The target was a bacteriophage protein from Burkholderiaceae.

Target sequence: MLPNRLNSRIADVICQTIAEERSAADTTSPAWRERCEVAQVAMFTDSDRRIFLSSIAHRRGEAAANALEQSADALRTQAIFKLARKPS

Starting nanobody, numbered sequentially along the chain: QVQLQESGGGLVQAGDSLRLSCTTSGSTSIVKAHGWFRQAPGEEREFGASILRNGIAAYADSVKGRFTISRDNAKNTVYLQMNSLKAEDTAVYYCAAARFPGGNRDLVEYYWGQGTQVTVSS

Structure prediction before any mutation:
């Protein structure tokens, strides 16, 4: 189905982005672990994302959930634009 | 509908700065994100930078640290500040906008400007 196909392509771009970042990152750092969490959230469907972020808000507070959501939205939007095509 | 108009392109010297503008008209409230792309002659379109309505930005590695995307919601305008320009930045620069129908992150509609030429001479 087209929506599933687009989401799969977006997830592939996100995974490639993270893989490129991994090669230059300290993968033992808290910053890297946070980046991986951002990528995970960026790849979720709307329902999975909502459930996950609600759990984060409960466990770590609303500010943490909001920051994570904003970072994930930026990463996902970048991936969406990398897939963009001009209409012709 | 949504229309995009780029401006600010031109001929500059390497090391110079240039600011591009992208003004959005029409149904501006439905636009959730803007992006800047570029296309050099004979090359595929390349993502440069994006900005969400709330101001969060992302950048391609090739321009990170030199380009800054920003927005002025009152003017419905997104800017691309390009510093330390190099000859390889020569391209037609396109503004793009995205909406997500019904708030569904799996569906996207894109709107494109006509492009503005940036030429960087050495």
């Amino acid at each position: 189905m087209l929506p599933n196909r687009l989401n799969s392509r977006i997830a592939d771009v996100i995974c490639q982005t993270i893989a490129e970042e991994r090669s230059a990152a300290d993968t033992t750092s808290p910053a890297w672990r946070e980046r991986c969490e951002v990528a995970q959230v960026a790849m979720f469907t709307d329902s999975d994302r909502r459930i996950f972020l609600s759990s984060i808000a409960h466990r770590r507070g609303e500010a943490a959930a909001n920051a994570l959501e904003q970072s994930a939205d930026a990463l996902r939007t970048q991936a969406i634009f990398k897939l963009a095509r001009k209409p012709s | 509908q949504v229309q995009l108009q780029e401006s600010g392109g031109g001929l500059v010297q390497a090391g110079d700065s240039l600011r591009l503008s992208c003004t959005t008209s029409g149904s501006t409230s439905i636009v959730k994100a803007h992006g800047w792309f570029r296309q050099a002659p004979g090359e595929e379109r390349e993502f440069g930078a994006s900005i969400l309505r709330n101001g969060i930005a992302a950048y391609a590695d090739s321009v990170k640290g030199r380009f800054t995307i920003s927005r002025d919601n009152a003017k419905n305008t997104v800017y691309l500040q390009m510093n330390s320009l190099k000859a390889e930045d020569t391209a037609v620069y396109y503004c793009a906008a995205a909406r997500f129908p019904g708030g569904n992150r799996d569906l996207v509609e894109y709107y494109w400007g006509q492009g503005t030429q940036v030429t960087v001479s050495s």

All structures and binding effects described here were predicted by a model, and experiments might show something different.

## Candidate 1

A98→F, in the binder's CDR3, scored far above the starting design. Alanine had touched only the target's F81, whereas phenylalanine also reached T77 and I80. Covering this largely hydrophobic helix face probably outweighed the loss of a salt bridge and a backbone hydrogen bond to the target's R76. This became the running best.

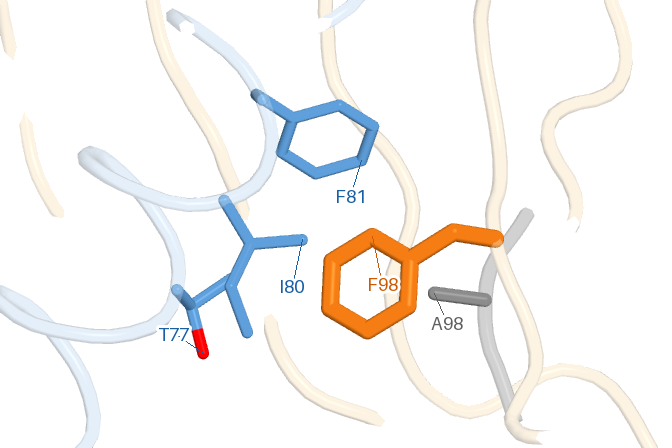
A98→F beside the target's T77, I80 and F81, with the old side chain gray, the new one orange and target residues blue. Only one of the repeated predictions is pictured each time, with dashes for its possible hydrogen bonds; only those that persist from model to model count as bonds in the text.

## Candidate 2

S50→G + L52→I + R105→Y + L107→V scored far below the running best. The binder's S50 had rested against the target's F81, L52 against D73 and T77, and R105 near R76, while L107 had grazed L6. The variant could not be placed reliably, and no single replacement could be blamed.

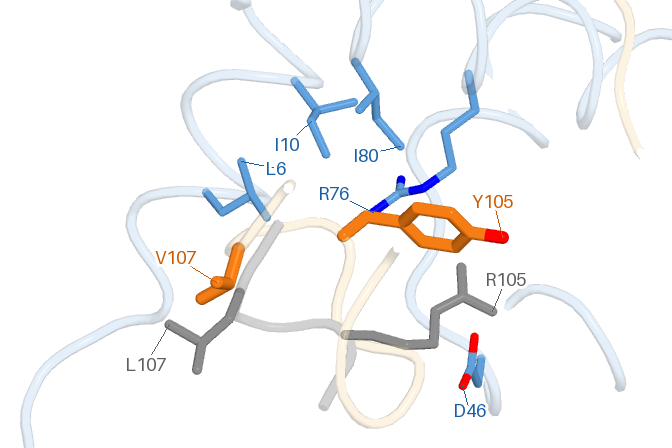
R105→Y and L107→V, overlaid on the earlier pose, near the target's L6, D46, R76 and I80.

## Candidate 3

H34→W + L52→R + I56→V + V108→I scored about level with the running best, which stayed. In CDR2, R52 added a salt bridge to the target's D73 and a hydrogen bond to T77. The binder's I108 also reached the target's I80, while positions 34 and 56 kept their contacts. Burying a charge costs hydration, which may have offset the gains.

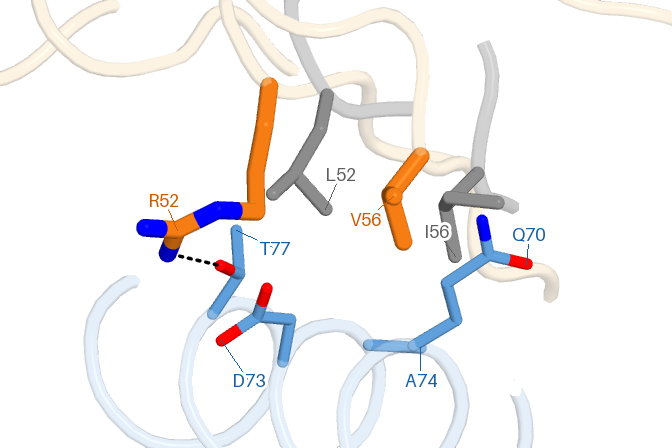
L52→R and I56→V with the target's Q70, D73, A74 and T77.

## Candidate 4

With F98→W, the design scored far below the running best. Phenylalanine had fitted against the target's T77, I80 and F81, but tryptophan left the binder without a dependable placement. Its double ring was probably too bulky for that space.

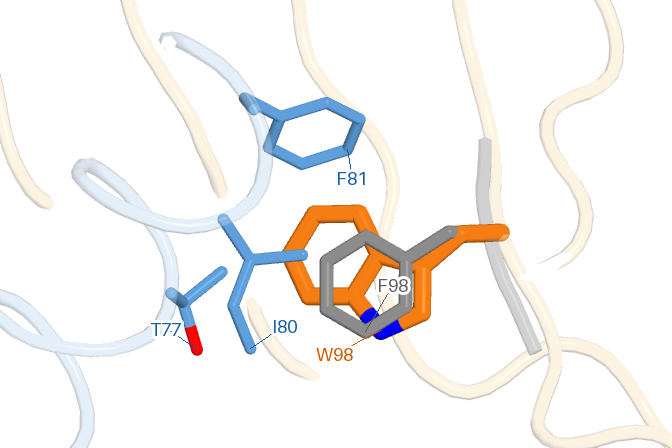
F98→W, overlaid on the earlier pose, at the target's T77, I80 and F81.

## Candidate 5

L52→F also scored far below the running best. Leucine had lain against the target's D73 and T77, and phenylalanine kept only T77. In these surroundings, the rigid ring apparently could not follow the helix surface as leucine had.

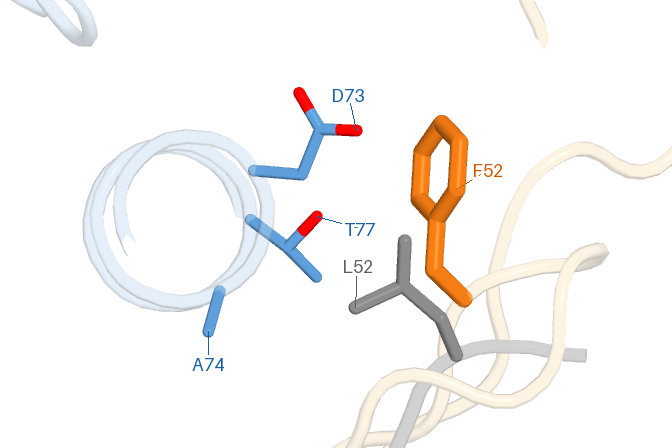
L52→F beside the target's D73, A74 and T77.

## Candidate 6

Y110→R, in CDR3, gave a design that scored far below the running best. Tyrosine had covered the target's I80 and A84 and hydrogen-bonded to the backbone of I80. With arginine, the binding arrangement became uncertain, perhaps because a charge suited that nonpolar patch poorly.

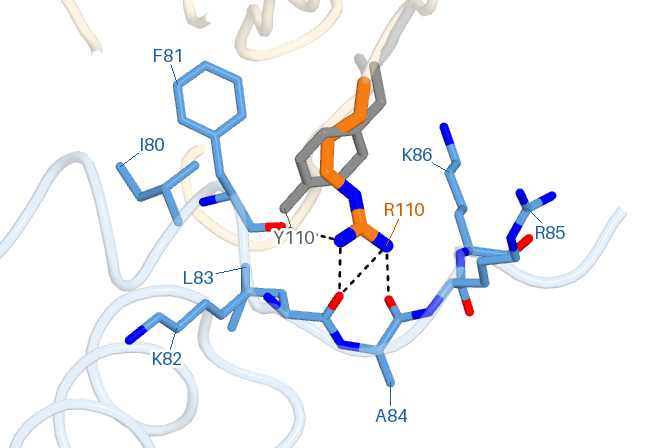
Y110→R along the target's stretch from I80 to K86.

## Candidate 7

The CDR3 replacement V108→M scored far below the running best. Valine had touched the target's L6, but with methionine no trustworthy complex emerged. Both are hydrophobic, so shape may have mattered: valine and the isoleucine in candidate 3 branch close to the backbone, while methionine is long and flexible.

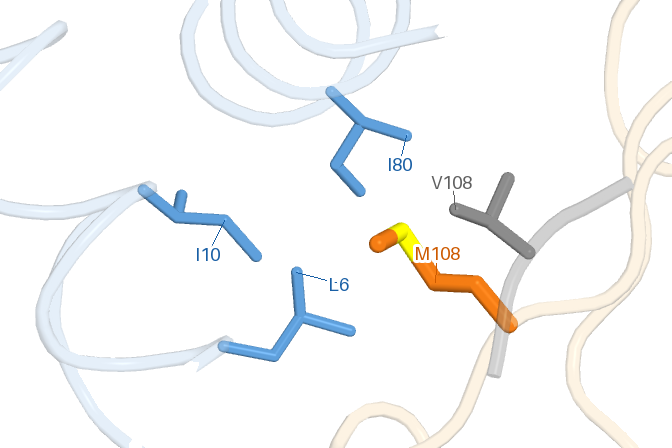
V108→M near the target's L6, I10 and I80.

## Candidate 8

Y110→K scored far below the running best. Like arginine, lysine put a flexible, positively charged chain where a ring had covered the target's I80 and A84. The model again found no convincing placement, consistent with a preference for a nonpolar partner there.

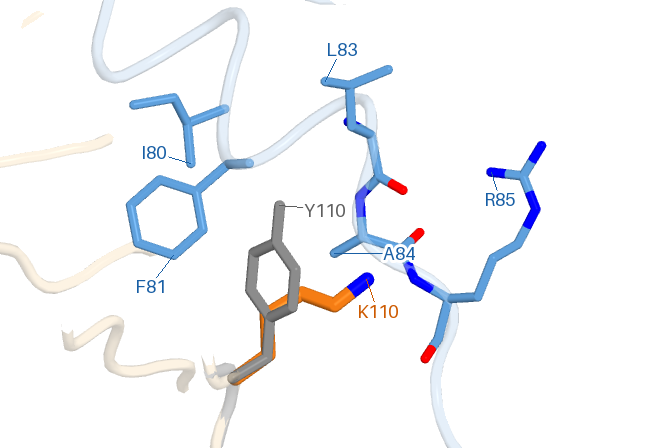
Y110→K, overlaid on the earlier pose, near the target's I80, F81 and A84.

## Candidate 9

Y110→A likewise scored far below the running best, and its position on the target was unresolved. Alanine brought no charge, but was probably too short to cover the target's I80 and A84. Together, these replacements suggested that the site needed some hydrophobic bulk.

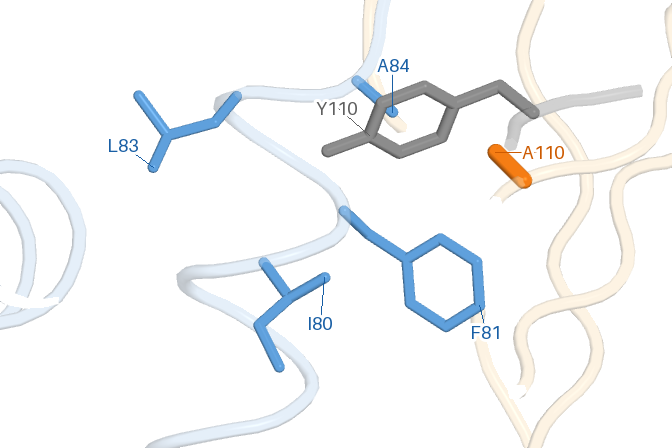
Y110→A near the target's I80, F81, L83 and A84.

## Candidate 10

S50→G, in CDR2, scored above the running best and took its place. Serine had pressed against the target's F81, which glycine only brushed. Removing a polar hydroxyl beside that ring may have eased the fit. The binder's R45 also lost a like-charge contact with the target's K86, though that had happened in candidate 5 without a net benefit.

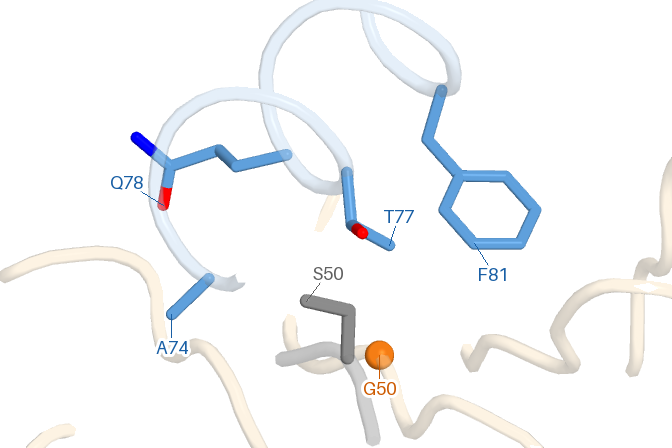
S50→G with the target's A74, T77, Q78 and F81.

## Candidate 11

L52→F, now alongside G50, scored far below the running best. Where leucine had met the target's D73 and T77, the ring gave no reliable arrangement. Freeing space at the binder's position 50 was evidently not enough to accommodate it.

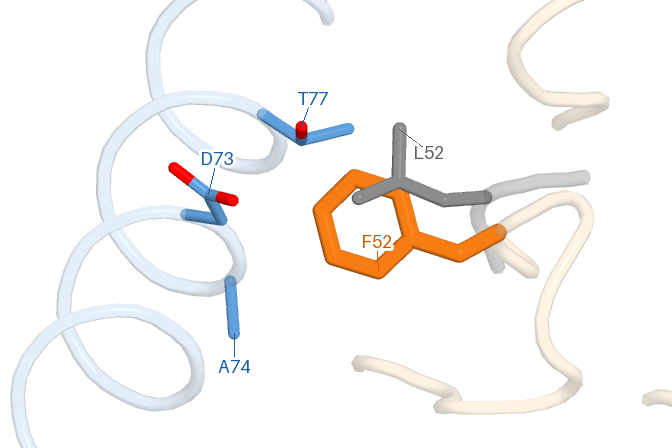
L52→F near the target's D73, A74 and T77.

## Candidate 12

After F98→L, the binder scored far below the running best. Leucine kept the target's F81 but lost T77 and I80. The binder also shifted, its F47 leaving the target's Q78 and its A96 leaving F81. Here the smaller side chain seemed unable to span the patch.

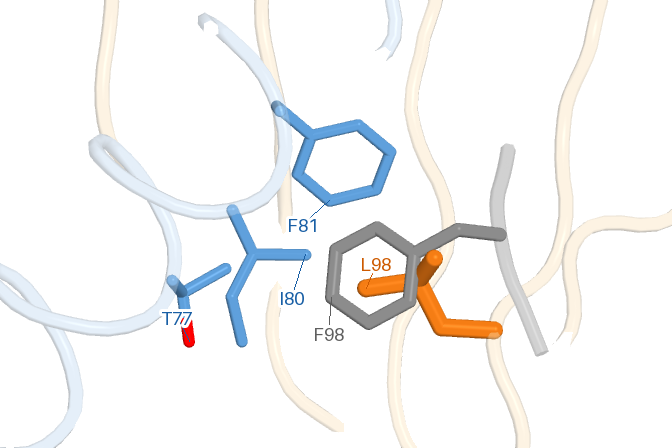
F98→L with the target's T77, I80 and F81.

## Candidate 13

I56→W + Y59→D + L107→H + Y110→T scored far below the running best. The binder's I56 had touched the target's Q70, D73 and A74, while Y59 and L107 had been marginal. No credible complex was predicted. Losing bulk at the binder's position 110 was a plausible cause, though the others could have contributed.

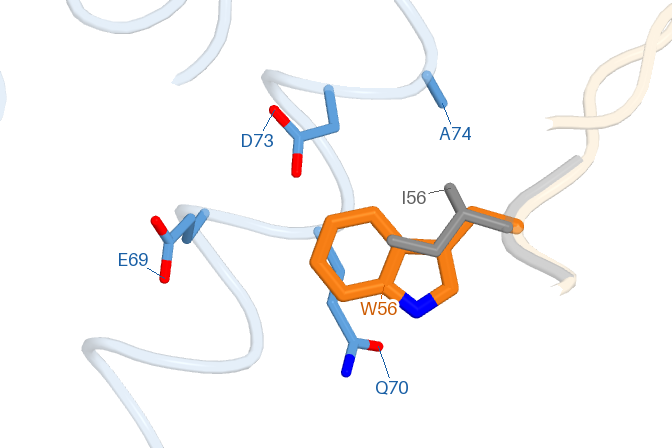
I56→W, overlaid on the earlier pose, by the target's E69, Q70, D73 and A74.

## Candidate 14

The combination L52→P + F98→H + F100→N + R105→Y scored below the running best. The binder's P52 lost the target's D73, H98 lost T77, and N100 no longer held I80. Replacing R105 removed a salt bridge to the target's D46, along with a like-charge approach to R76. Thinner coverage of the helix probably contributed.

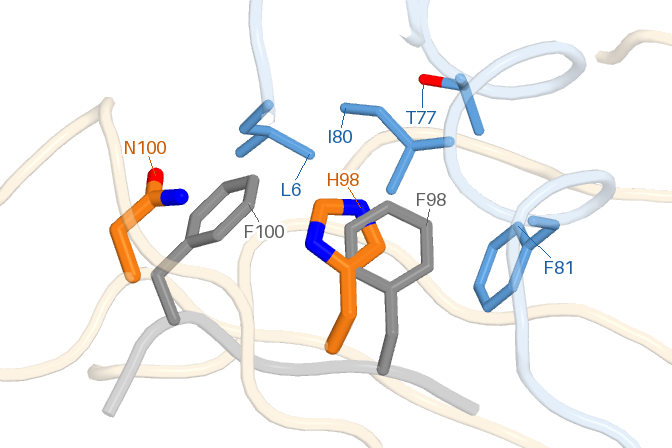
F98→H and F100→N with the target's L6, T77, I80 and F81.

## Candidate 15

L52→R + F100→V + D106→T + L107→A scored far below the running best, with no well-defined placement. The binder's F100 had covered the target's I80, whereas D106 and L107 had only skimmed L6. Since R52 had been tolerated in candidate 3, losing the ring at position 100 was a suspect, but it was never tested alone.

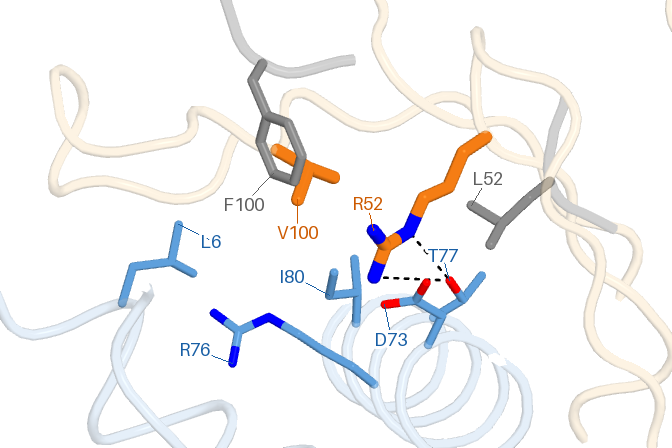
L52→R and F100→V near the target's L6, D73, R76, T77 and I80.

## Candidate 16

F98→Y scored roughly even with the running best, so phenylalanine was retained. Tyrosine held the target's I80 and F81 but gave up T77. A ring of similar size seemed to do much the same job, with no evident benefit from the hydroxyl.

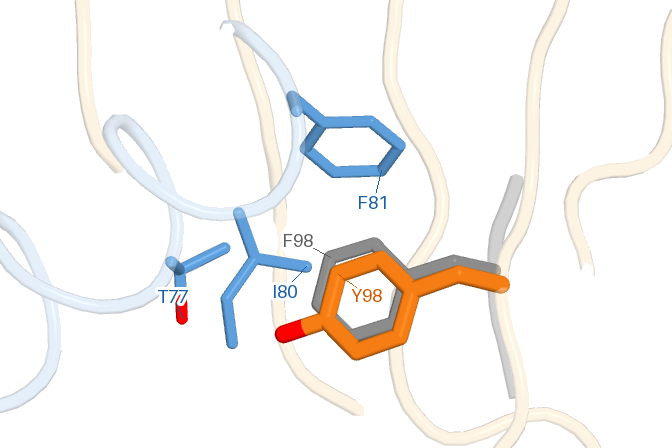
F98→Y beside the target's T77, I80 and F81.

## Candidate 17

The reversion F98→A scored far below the running best. Alanine lost the target's T77 and hardly reached I80 or F81. A new hydrogen bond from the binder's N54 to the target's D73 did not compensate. As candidate 1 had suggested, this patch apparently needed filling.

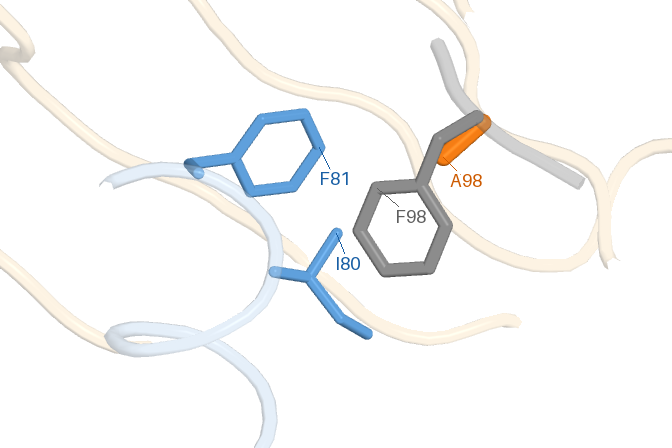
F98→A at the target's I80 and F81, with the old binder overlaid on the new pose.

## Candidate 18

K32→H + L52→F + F98→L + Y110→L scored above the running best and replaced it. The binder shifted, and its F52 now lay across the target's A74, T77, Q78 and F81. Its L98 reached T77, I80 and F81, just as phenylalanine had. Its L110 moved onto the target's F81, giving up tyrosine's backbone hydrogen bond, and H32 in CDR1 lightly touched D73 and T77.

L52→F and F98→L had each scored far below the running best when made alone. Together, a larger side chain and a smaller one may have shared the helix face in a new way, although the other replacements could also have enabled the shift.

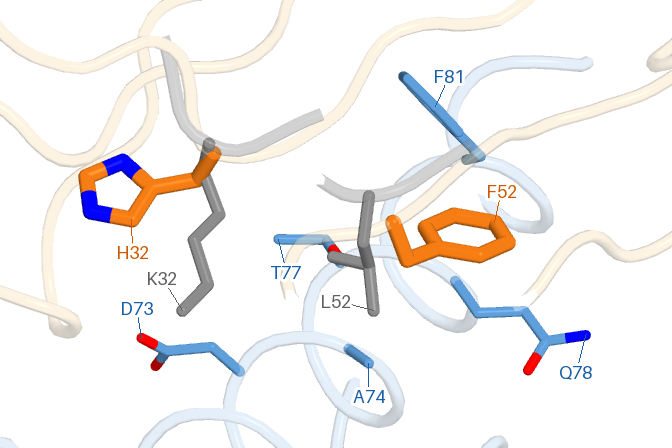
L52→F and K32→H with the target's D73, A74, T77, Q78 and F81, the old binder overlaid on the new pose.

## Candidate 19

N104→R, in CDR3, scored below the running best and was dropped. Asparagine had touched the target's D46, and arginine formed a salt bridge with it. However, the binder's D106 lost its contact with the target's T45 and its hydrogen bond to the D46 backbone, and now sat near that residue's negative charge. The disruption probably cost more than the bridge gained.

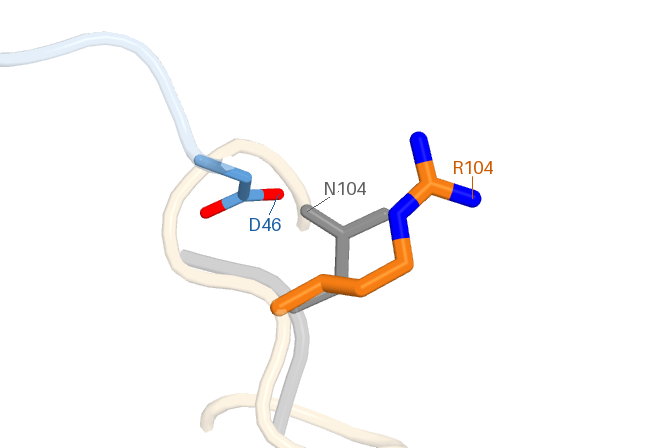
N104→R beside the target's D46.

## What the target wanted

The best design overall was candidate 18, which scored far above the start and had a confidently predicted interface. It carried K32→H + S50→G + L52→F + A98→L + Y110→L.

Final sequence: QVQLQESGGGLVQAGDSLRLSCTTSGSTSIVHAHGWFRQAPGEEREFGAGIFRNGIAAYADSVKGRFTISRDNAKNTVYLQMNSLKAEDTAVYYCAALRFPGGNRDLVELYWGQGTQVTVSS

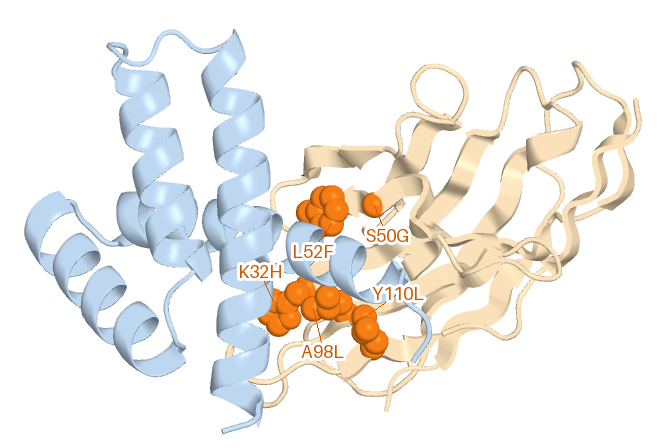
The final complex, with the target pale blue, the binder pale orange and side chains that differ from the start as orange spheres.

The predictions favored close hydrophobic coverage of the target's T77, I80, F81 and A84. The binder's F52, L98, F100 and L110 supplied it, supported by A33 and the framework residues F37, F47 and W112. Positions 52 and 98 seemed best chosen together: leucine with a single aromatic ring, or phenylalanine with leucine in the shifted arrangement. Position 110 favored a sizeable, uncharged side chain, position 50 glycine over serine, and position 108 a branched hydrophobe facing the target's L6.

Polar contacts bordered this core. The binder's R53 and R105 formed salt bridges with the target's E69 and D73, while N104 and D106 met D46. The predictions argued against alanine or tryptophan at binder position 98, alanine or a positive charge at 110, methionine at 108, and an added salt bridge that disturbed its neighbors' contacts.